Q: How does a small helical binder grip a patch where greasy and aromatic side chains lie among charged ones? The target is a STAS/SEC14 domain-containing protein from Pseudarthrobacter.

Target: MELNGQESNVVTIDLSRHGYLHVRWTPGAVVTATEATAMKSRAVEISSGRALPMLVEMSNLEWVGRRAREIFAAPWPLARMALVGASPVDEVIAIFYASQHDHSCPTRFFTSVDEAVTWLTE

Starting binder: MKKEPFKKFEKFLEEVKKLFAPSENPLVKFLSRKLFKIYEARVKKLEKSGLSLKEVEKILEEYKKELIRMIRFFLGDDQ

Here is the predicted structure of the unmutated complex.
Amino acid sequence: MELNGQESNVVTIDLSRHGYLHVRWTPGAVVTATEATAMKSRAVEISSGRALPMLVEMSNLEWVGRRAREIFAAPWPLARMALVGASPVDEVIAIFYASQHDHSCPTRFFTSVDEAVTWLTE
Amino acid sequence: MKKEPFKKFEKFLEEVKKLFAPSENPLVKFLSRKLFKIYEARVKKLEKSGLSLKEVEKILEEYKKELIRMIRFFLGDDQ
């Protein structure tokens, strides 16, 4: 793996100037247990353990493994989660995820980043 | 007489329904049925749209890609 400055991770997490975590998956991302664990650890590190809102853009995501879903379902400090997608399949995936837990923060699906950010920053 | 792209998509959708038929998870059963109804309605609307065959084929291919993501999400597995 000979790459200088090239990203090998499947996800970018930034803390926005408006105080929410912004999660962007690389196009065609495949998320296994390893990626899910790393993503959760990174999110907690960035938030310093605070329960911040999170925005997840789903449209680039190819696949999330069963164990990865279980890892996301386990408790972690989030105030709210907005899942932004484009298709009815994305919405169903979001509904399924929201139903998995009492981990549990309010979770909603949106088709617009702007609407999602509005809800996250209420 | 139904045009070929619609026949192909309907066959694909029936294959997806067969893949989900043995699911015993009640939520997966509910959500997959909801999706099948949504795509069936979308196809009916597309049939009445007056769009060219080329435009129809493109939209149906997009629907197929979306449903493949559904298959991978609910039925795919890893370690």
């Amino acid at each position: 793996m000979e790459l200088n400055g090239q990203e090998s991770n499947v996800v970018t997490i930034d803390l926005s100037r408006h105080g929410y975590l912004h999660v962007r998956w690389t196009p065609g991302a495949v998320v296994t247990a390893t990626e899910a664990t790393a993503m959760k650890s990174r999110a907690v590190e960035i938030s310093s353990g605070r329960a911040l809102p999170m925005l997840v853009e789903m449209s680039n995501l190819e696949w999330v493994g069963r164990r990865a879903r279980e890892i996301f379902a386990a408790p972690w400090p989030l105030a709210r989660m907005a899942l932004v997608g484009a298709s009815p399949v994305d919405e169903v995936i979001a509904i399924f995820y929201a139903s998995q837990h009492d981990h549990s923060c309010p979770t909603r699906f949106f088709t617009s980043v702007d609407e999602a950010v509005t809800w996250l920053t209420e | 007489m139904k045009k070929e792209p619609f026949k192909k998509f309907e066959k694909f959708l029936e294959e997806v329904k067969k893949l989900f038929a043995p699911s015993e998870n009640p939520l997966v059963k509910f959500l997959s049925r909801k999706l099948f109804k949504i795509y069936e309605a979308r196809v009916k609307k597309l049939e009445k749209s007056g769009l060219s065959l080329k435009e129809v084929e493109k939209i149906l291919e997009e629907y197929k890609k979306e449903l493949i993501r559904m298959i991978r999400f609910f039925l795919g597995d890893d370690q």

A: It has to cover the greasy surface without burying unpaired charges. Every structure and binding effect discussed here is computed rather than measured. Each step makes swaps in the template, the best binder so far.

Q: The first step is L31K, L35F, E66L and R69H. Binder Leu31 touches target Val92, Ile95 and Phe96; Leu35 touches Pro88, Val89 and Val92; Glu66 meets Ser87; and Arg69 bonds to Asp90 and Leu61's backbone. Should these go into affinity maturation?

A: No; they seem to undermine predicted binding severely, leaving no reliable pose. Lysine on a greasy patch is one suspect among the four.

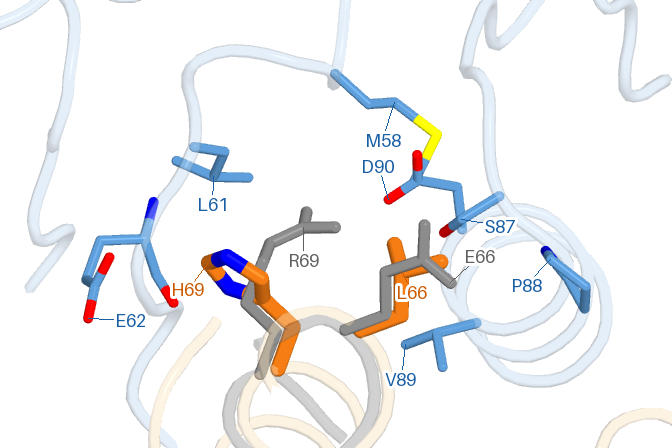
R69H and E66L overlaid on the template's pose near target Leu61, Ser87 and Asp90, with old side chains gray, new ones orange and target residues blue. In every panel, a dashed line is a polar contact in that particular model; the description keeps to bonds found in a majority of the models.

Q: Next come R42Y, R69I, F74Y and D78S. Binder Arg42 touches target Pro88, Arg69 pairs with Asp90, Phe74 covers Val92 and Phe96, and Asp78 meets Trp63, Gly65 and Arg66. My budget covers only improvements. Does this qualify?

A: It doesn't; predicted binding falls sharply, and the placement is uncertain. Removing charged contacts or burying a hydroxyl could each contribute.

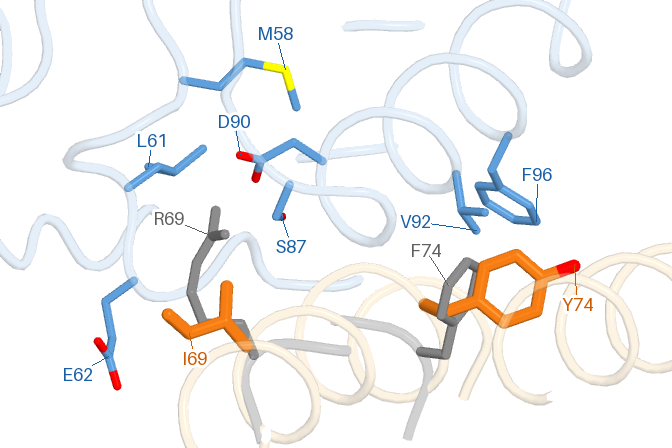
R69I and F74Y overlaid on the template's pose near target Asp90, Val92 and Phe96.

Q: Binder Asp77, in the tail, only grazes target Trp63. True or false: D77K would boost affinity.

A: False; predicted affinity stays about level. Lysine also just grazes Trp63, probably too exposed for its charge to matter. The template keeps aspartate.

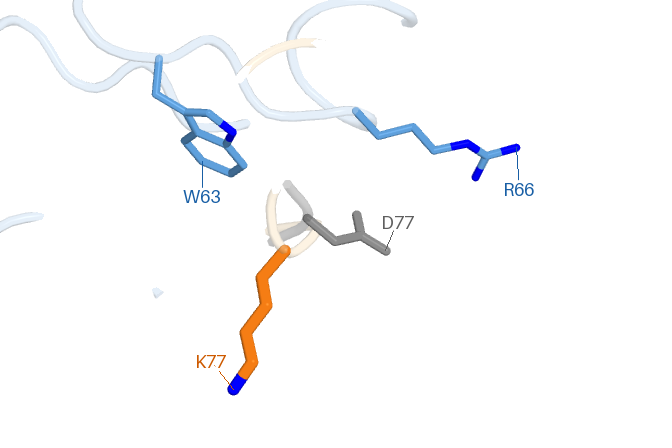
D77K with target Trp63 and Arg66.

Q: Take Y39F, R72A, F73H and Q79I. Binder Tyr39 touches target Pro88 and Val89; Arg72 engages Glu62 and Trp63; Phe73 sits among Val64, Arg69, Ile93 and Phe96; and Gln79 brushes Arg67. Do they undermine what the template does well?

A: Yes, badly, in the prediction, and no dependable pose emerges. Histidine may be too polar for that hollow, though the blame cannot be divided.

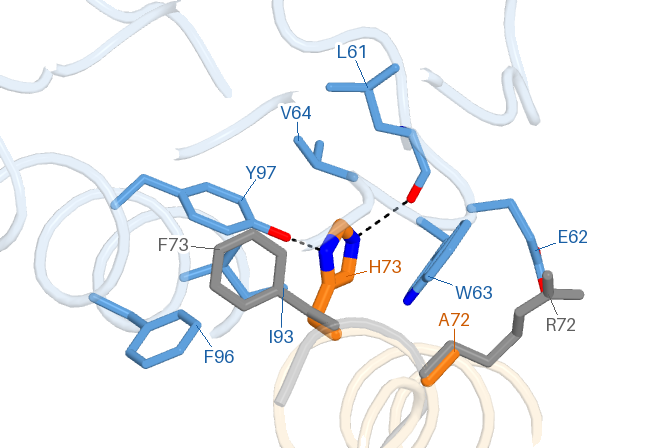
F73H and R72A with target Glu62, Trp63, Ile93 and Phe96.

Q: Binder Leu35 lies across target Pro88, Val89 and Val92, and Glu66 against Ser87. Should I expect L35A with E66Q to leave binding intact or change it?

A: Change it, for the better, as modelled; this becomes the template. Ala35 touches only Val92, while Gln66 adds target Val89 to Ser87. Less bulk may ease the fit, or a neutral amide may suit the acidic neighborhood; the two effects aren't separated.

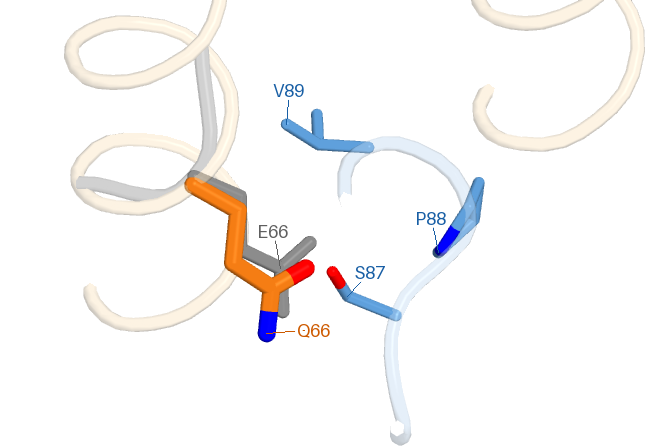
E66Q with target Ser87, Pro88 and Val89.

Q: In this template, binder Arg69 merely skims target Leu61, Glu62 and Ser87. Should R69F go into affinity maturation?

A: Yes; it seems to boost predicted binding, and it is carried forward. Phe69 rests on target Trp63 and Ile93. That nonpolar packing apparently outweighs binder Arg72's lost salt bridge to Glu62 and backbone bond to Trp63.

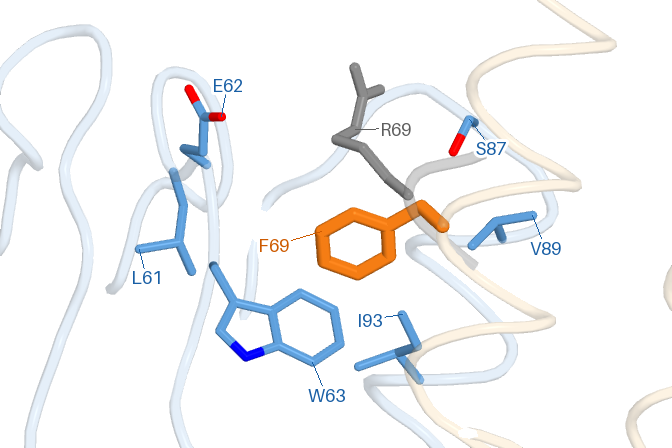
R69F with target Glu62, Trp63 and Ile93.

Q: Now L27F, K34R, I38G and F73Y. Binder Leu27 touches target Phe96; Lys34 touches Glu91 and Ile95; Ile38 meets Pro88; and Phe73 contacts Arg69, Ile93 and Phe96. Do these earn a place in my budget?

A: They do; predicted binding goes up, and all four join the template. Phe27 adds target Ser99. Arg34 forms a salt bridge with Glu91 and lies along Val92 and Ile95. Tyr73 trades Phe96 for Trp63. Gly38 hardly reaches Pro88, but binder Ala35 now meets it and Arg42 bonds to target Ala86's backbone. The helix may seat more snugly, though no single swap can claim the gain.

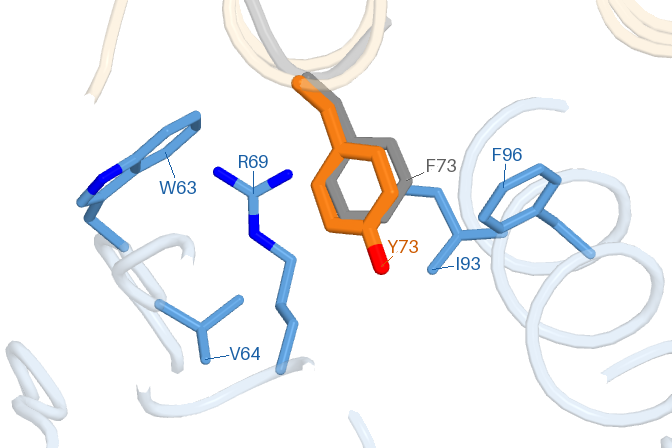
F73Y with target Trp63, Arg69, Ile93 and Phe96.

Q: Binder Arg34 pairs with target Glu91, Gln66 touches Ser87 and Val89, Leu67 grazes Val89, and Tyr73 contacts Trp63, Arg69 and Ile93. True or false: R34I, Q66K, L67E and Y73E together would boost affinity.

A: False; predicted affinity plunges, with no trustworthy pose. Losing a salt bridge while putting charges near greasy surface is a plausible cause.

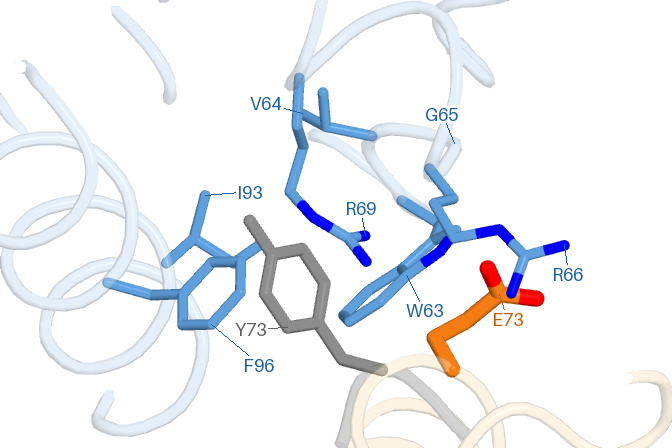
Y73E with target Trp63, Arg69 and Ile93.

Q: Binder Gly38 scarcely touches target Pro88, and Tyr73 sits against Trp63, Arg69 and Ile93. Do G38I and Y73Q undermine the template?

A: Yes; computed binding is much weaker and the pose unresolved. Earlier templates accommodated Ile38, so suspicion falls more on losing the ring.

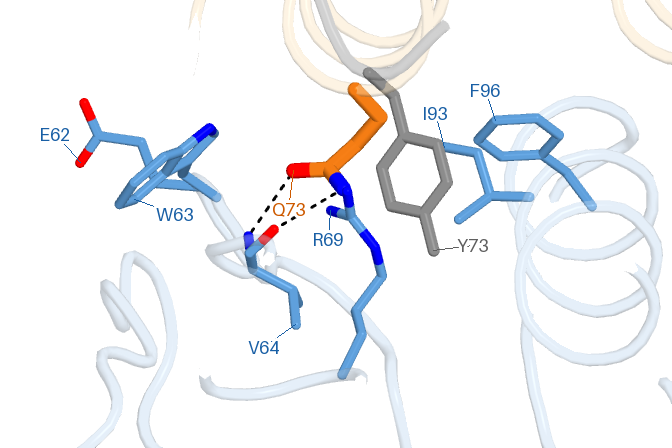
Y73Q with target Trp63, Arg69 and Ile93.

Q: Consider R72K, Y73A, F74M and D78E. Binder Arg72 and Tyr73 both touch target Trp63, Phe74 touches Phe96, and Asp78 bonds to Trp63, Arg66 and Arg69. Is binding left intact or changed?

A: Changed, greatly for the worse, in the model, which finds no convincing placement. Removing two neighboring rings may hollow out the interface, but the other swaps could contribute.

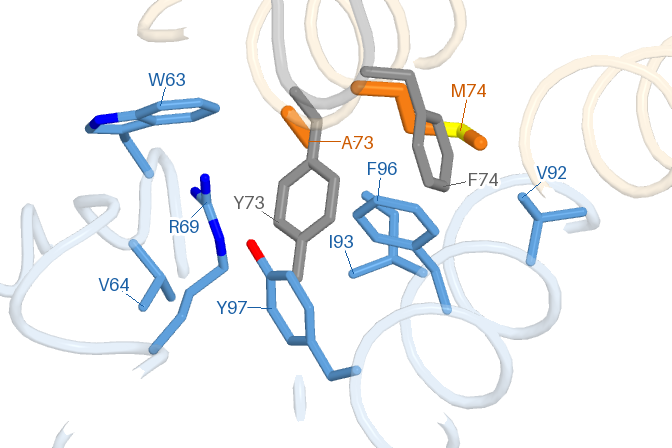
Y73A and F74M with target Trp63, Ile93 and Phe96.

Q: Binder Phe27 covers target Phe96 and Ser99, Arg34 spans Glu91, Val92 and Ile95, Gly38 skims Pro88, and Arg72 touches Trp63. Should F27M, R34K, G38D and R72V go into maturation?

A: No; they seem to weaken predicted binding. Met27 loses Ser99, and Lys34 keeps the salt bridge without the packing. Val72 still touches Trp63. Asp38 reaches Pro88 but sits near target Glu91, so repulsion may add to the lost contacts.

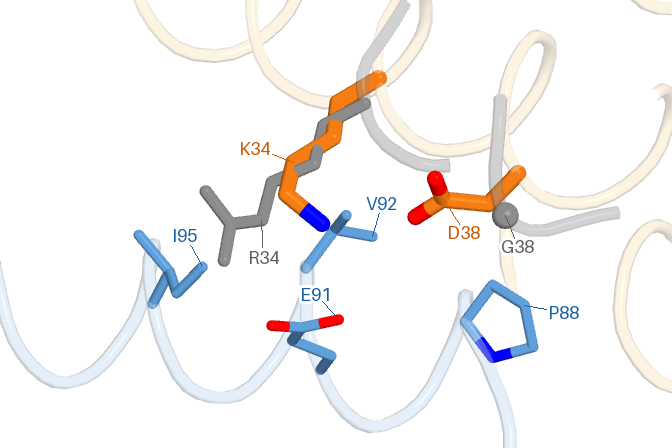
R34K and G38D with target Pro88, Glu91, Val92 and Ile95.

Q: Binder Arg42 touches target Pro88 and bonds to Ala86's backbone. Does R42I qualify as an improvement?

A: It doesn't; predicted binding is essentially flat, so arginine stays. Ile42 keeps the Pro88 contact without the hydrogen bond, suggesting that bond adds little.

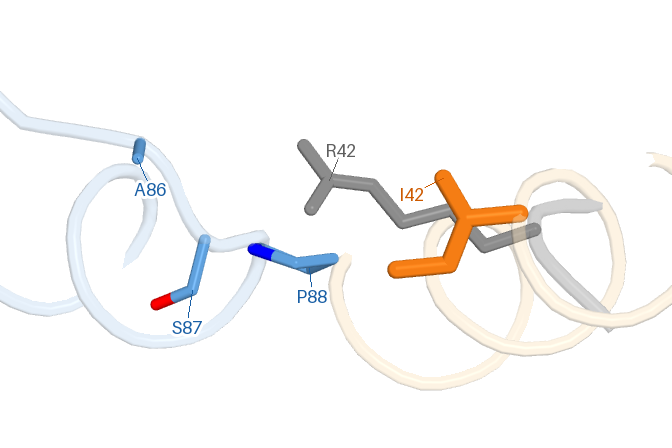
R42I with target Ala86, Ser87 and Pro88.

Q: Binder Gln79 brushes target Arg66 and Arg67. True or false: Q79E would boost affinity.

A: False; computed affinity hardly moves, and glutamine stays. Glu79 makes no lasting contact despite the nearby positive charges, perhaps because the chain end is mobile.

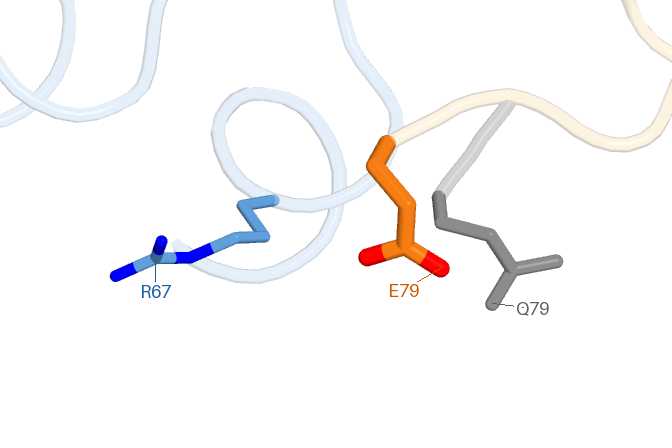
Q79E with target Arg67.

Q: Binder Tyr73 contacts target Trp63, Arg69 and Ile93. Does Y73T alone undermine the template?

A: Yes, heavily, by prediction. Thr73 keeps Ile93 and a backbone hydrogen bond to target Arg69, but no longer packs against that arginine or Trp63. Binder Asp78 also loses bonds to both. This isolated swap suggests the position needs a large hydrophobic ring, consistent with the histidine, glutamate, glutamine and alanine variants.

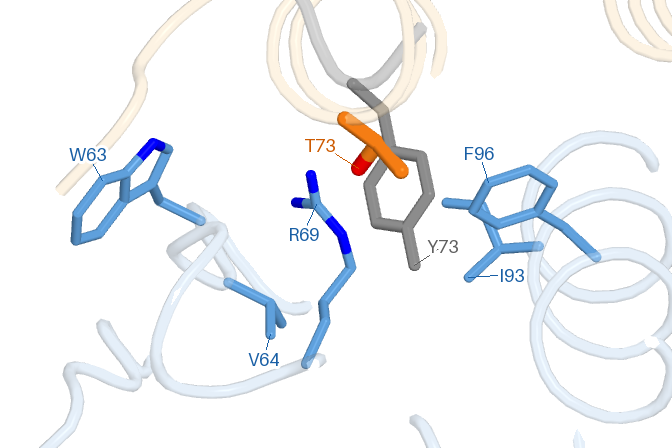
Y73T with target Trp63, Arg69 and Ile93.

Q: Binder Leu31 nestles among target Val92, Ile95 and Phe96. Should I expect L31F to leave binding intact or change it?

A: Change it, for the worse, as computed. Phe31 keeps Val92 and Ile95 but loses Phe96, and binder Arg34 slips off Val92. The rigid ring probably fits less well than branched leucine.

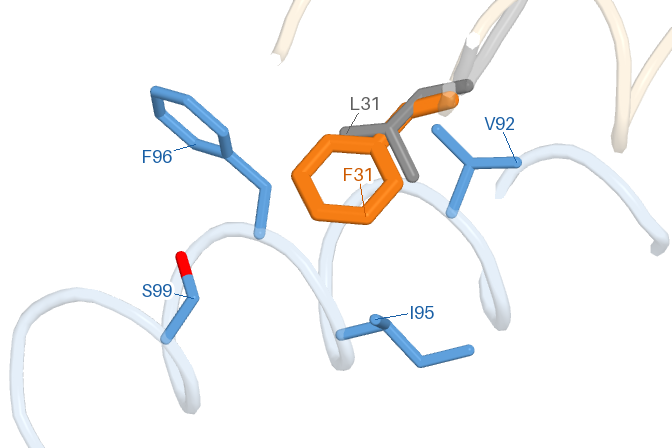
L31F with target Val92, Ile95 and Phe96.

Q: Binder Phe27 touches target Phe96 and Ser99, Arg34 pairs with Glu91, and Arg72 and Tyr73 lie against Trp63. Should F27L, R34H, R72W and Y73R go into maturation?

A: No; predicted binding drops steeply, without a credible pose. Arginine at 73 would replace the ring with a positive charge near target Arg69, a likely but unisolated cause.

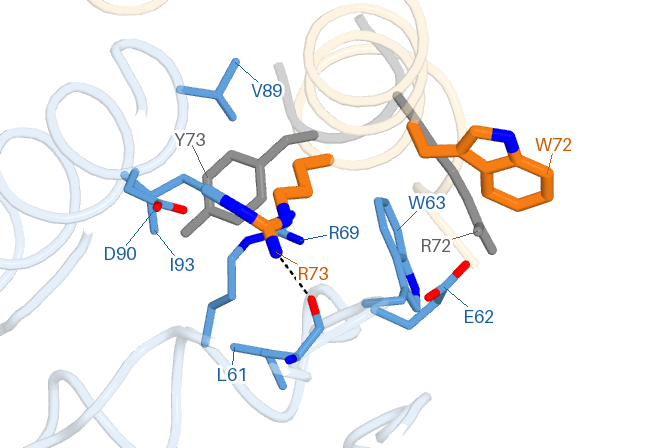
Y73R and R72W with target Trp63, Arg69 and Ile93.

Q: Which design is best overall?

A: The template carrying L27F, K34R, L35A, I38G, E66Q, R69F and F73Y. It is predicted to bind far better than the start, with a confidently modelled interface.

Final binder: MKKEPFKKFEKFLEEVKKLFAPSENPFVKFLSRRAFKGYEARVKKLEKSGLSLKEVEKILEEYKKQLIFMIRYFLGDDQ

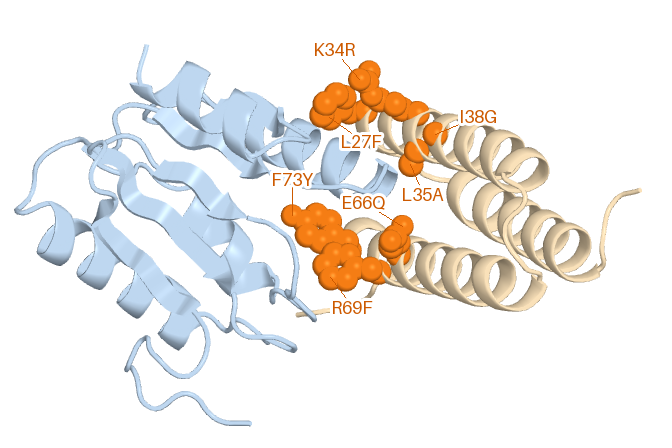
The whole final complex, target pale blue and binder pale orange, with side chains that differ from the start as orange spheres.

Q: What does this target want from a binder?

A: The predictions favor aromatic rings at binder positions 69 and 73, against target Trp63 and Ile93, and leucine at 31, among Val92, Ile95 and Phe96. The best design also has phenylalanines at 27 and 74 on target Phe96, arginine at 34 paired with Glu91, small residues at 35 and 38 by Pro88, and neutral glutamine at 66, though none was tested alone. Binder Tyr39 and Met70 cover target Val89, and Asp78 pairs with target Arg69. Positions 42, 77 and 79 tolerate the swaps tried.

The predictions argue against small or strongly polar replacements at 73 and phenylalanine at 31. Less certainly, they disfavor charge on the greasy patch and an acid beside target Glu91.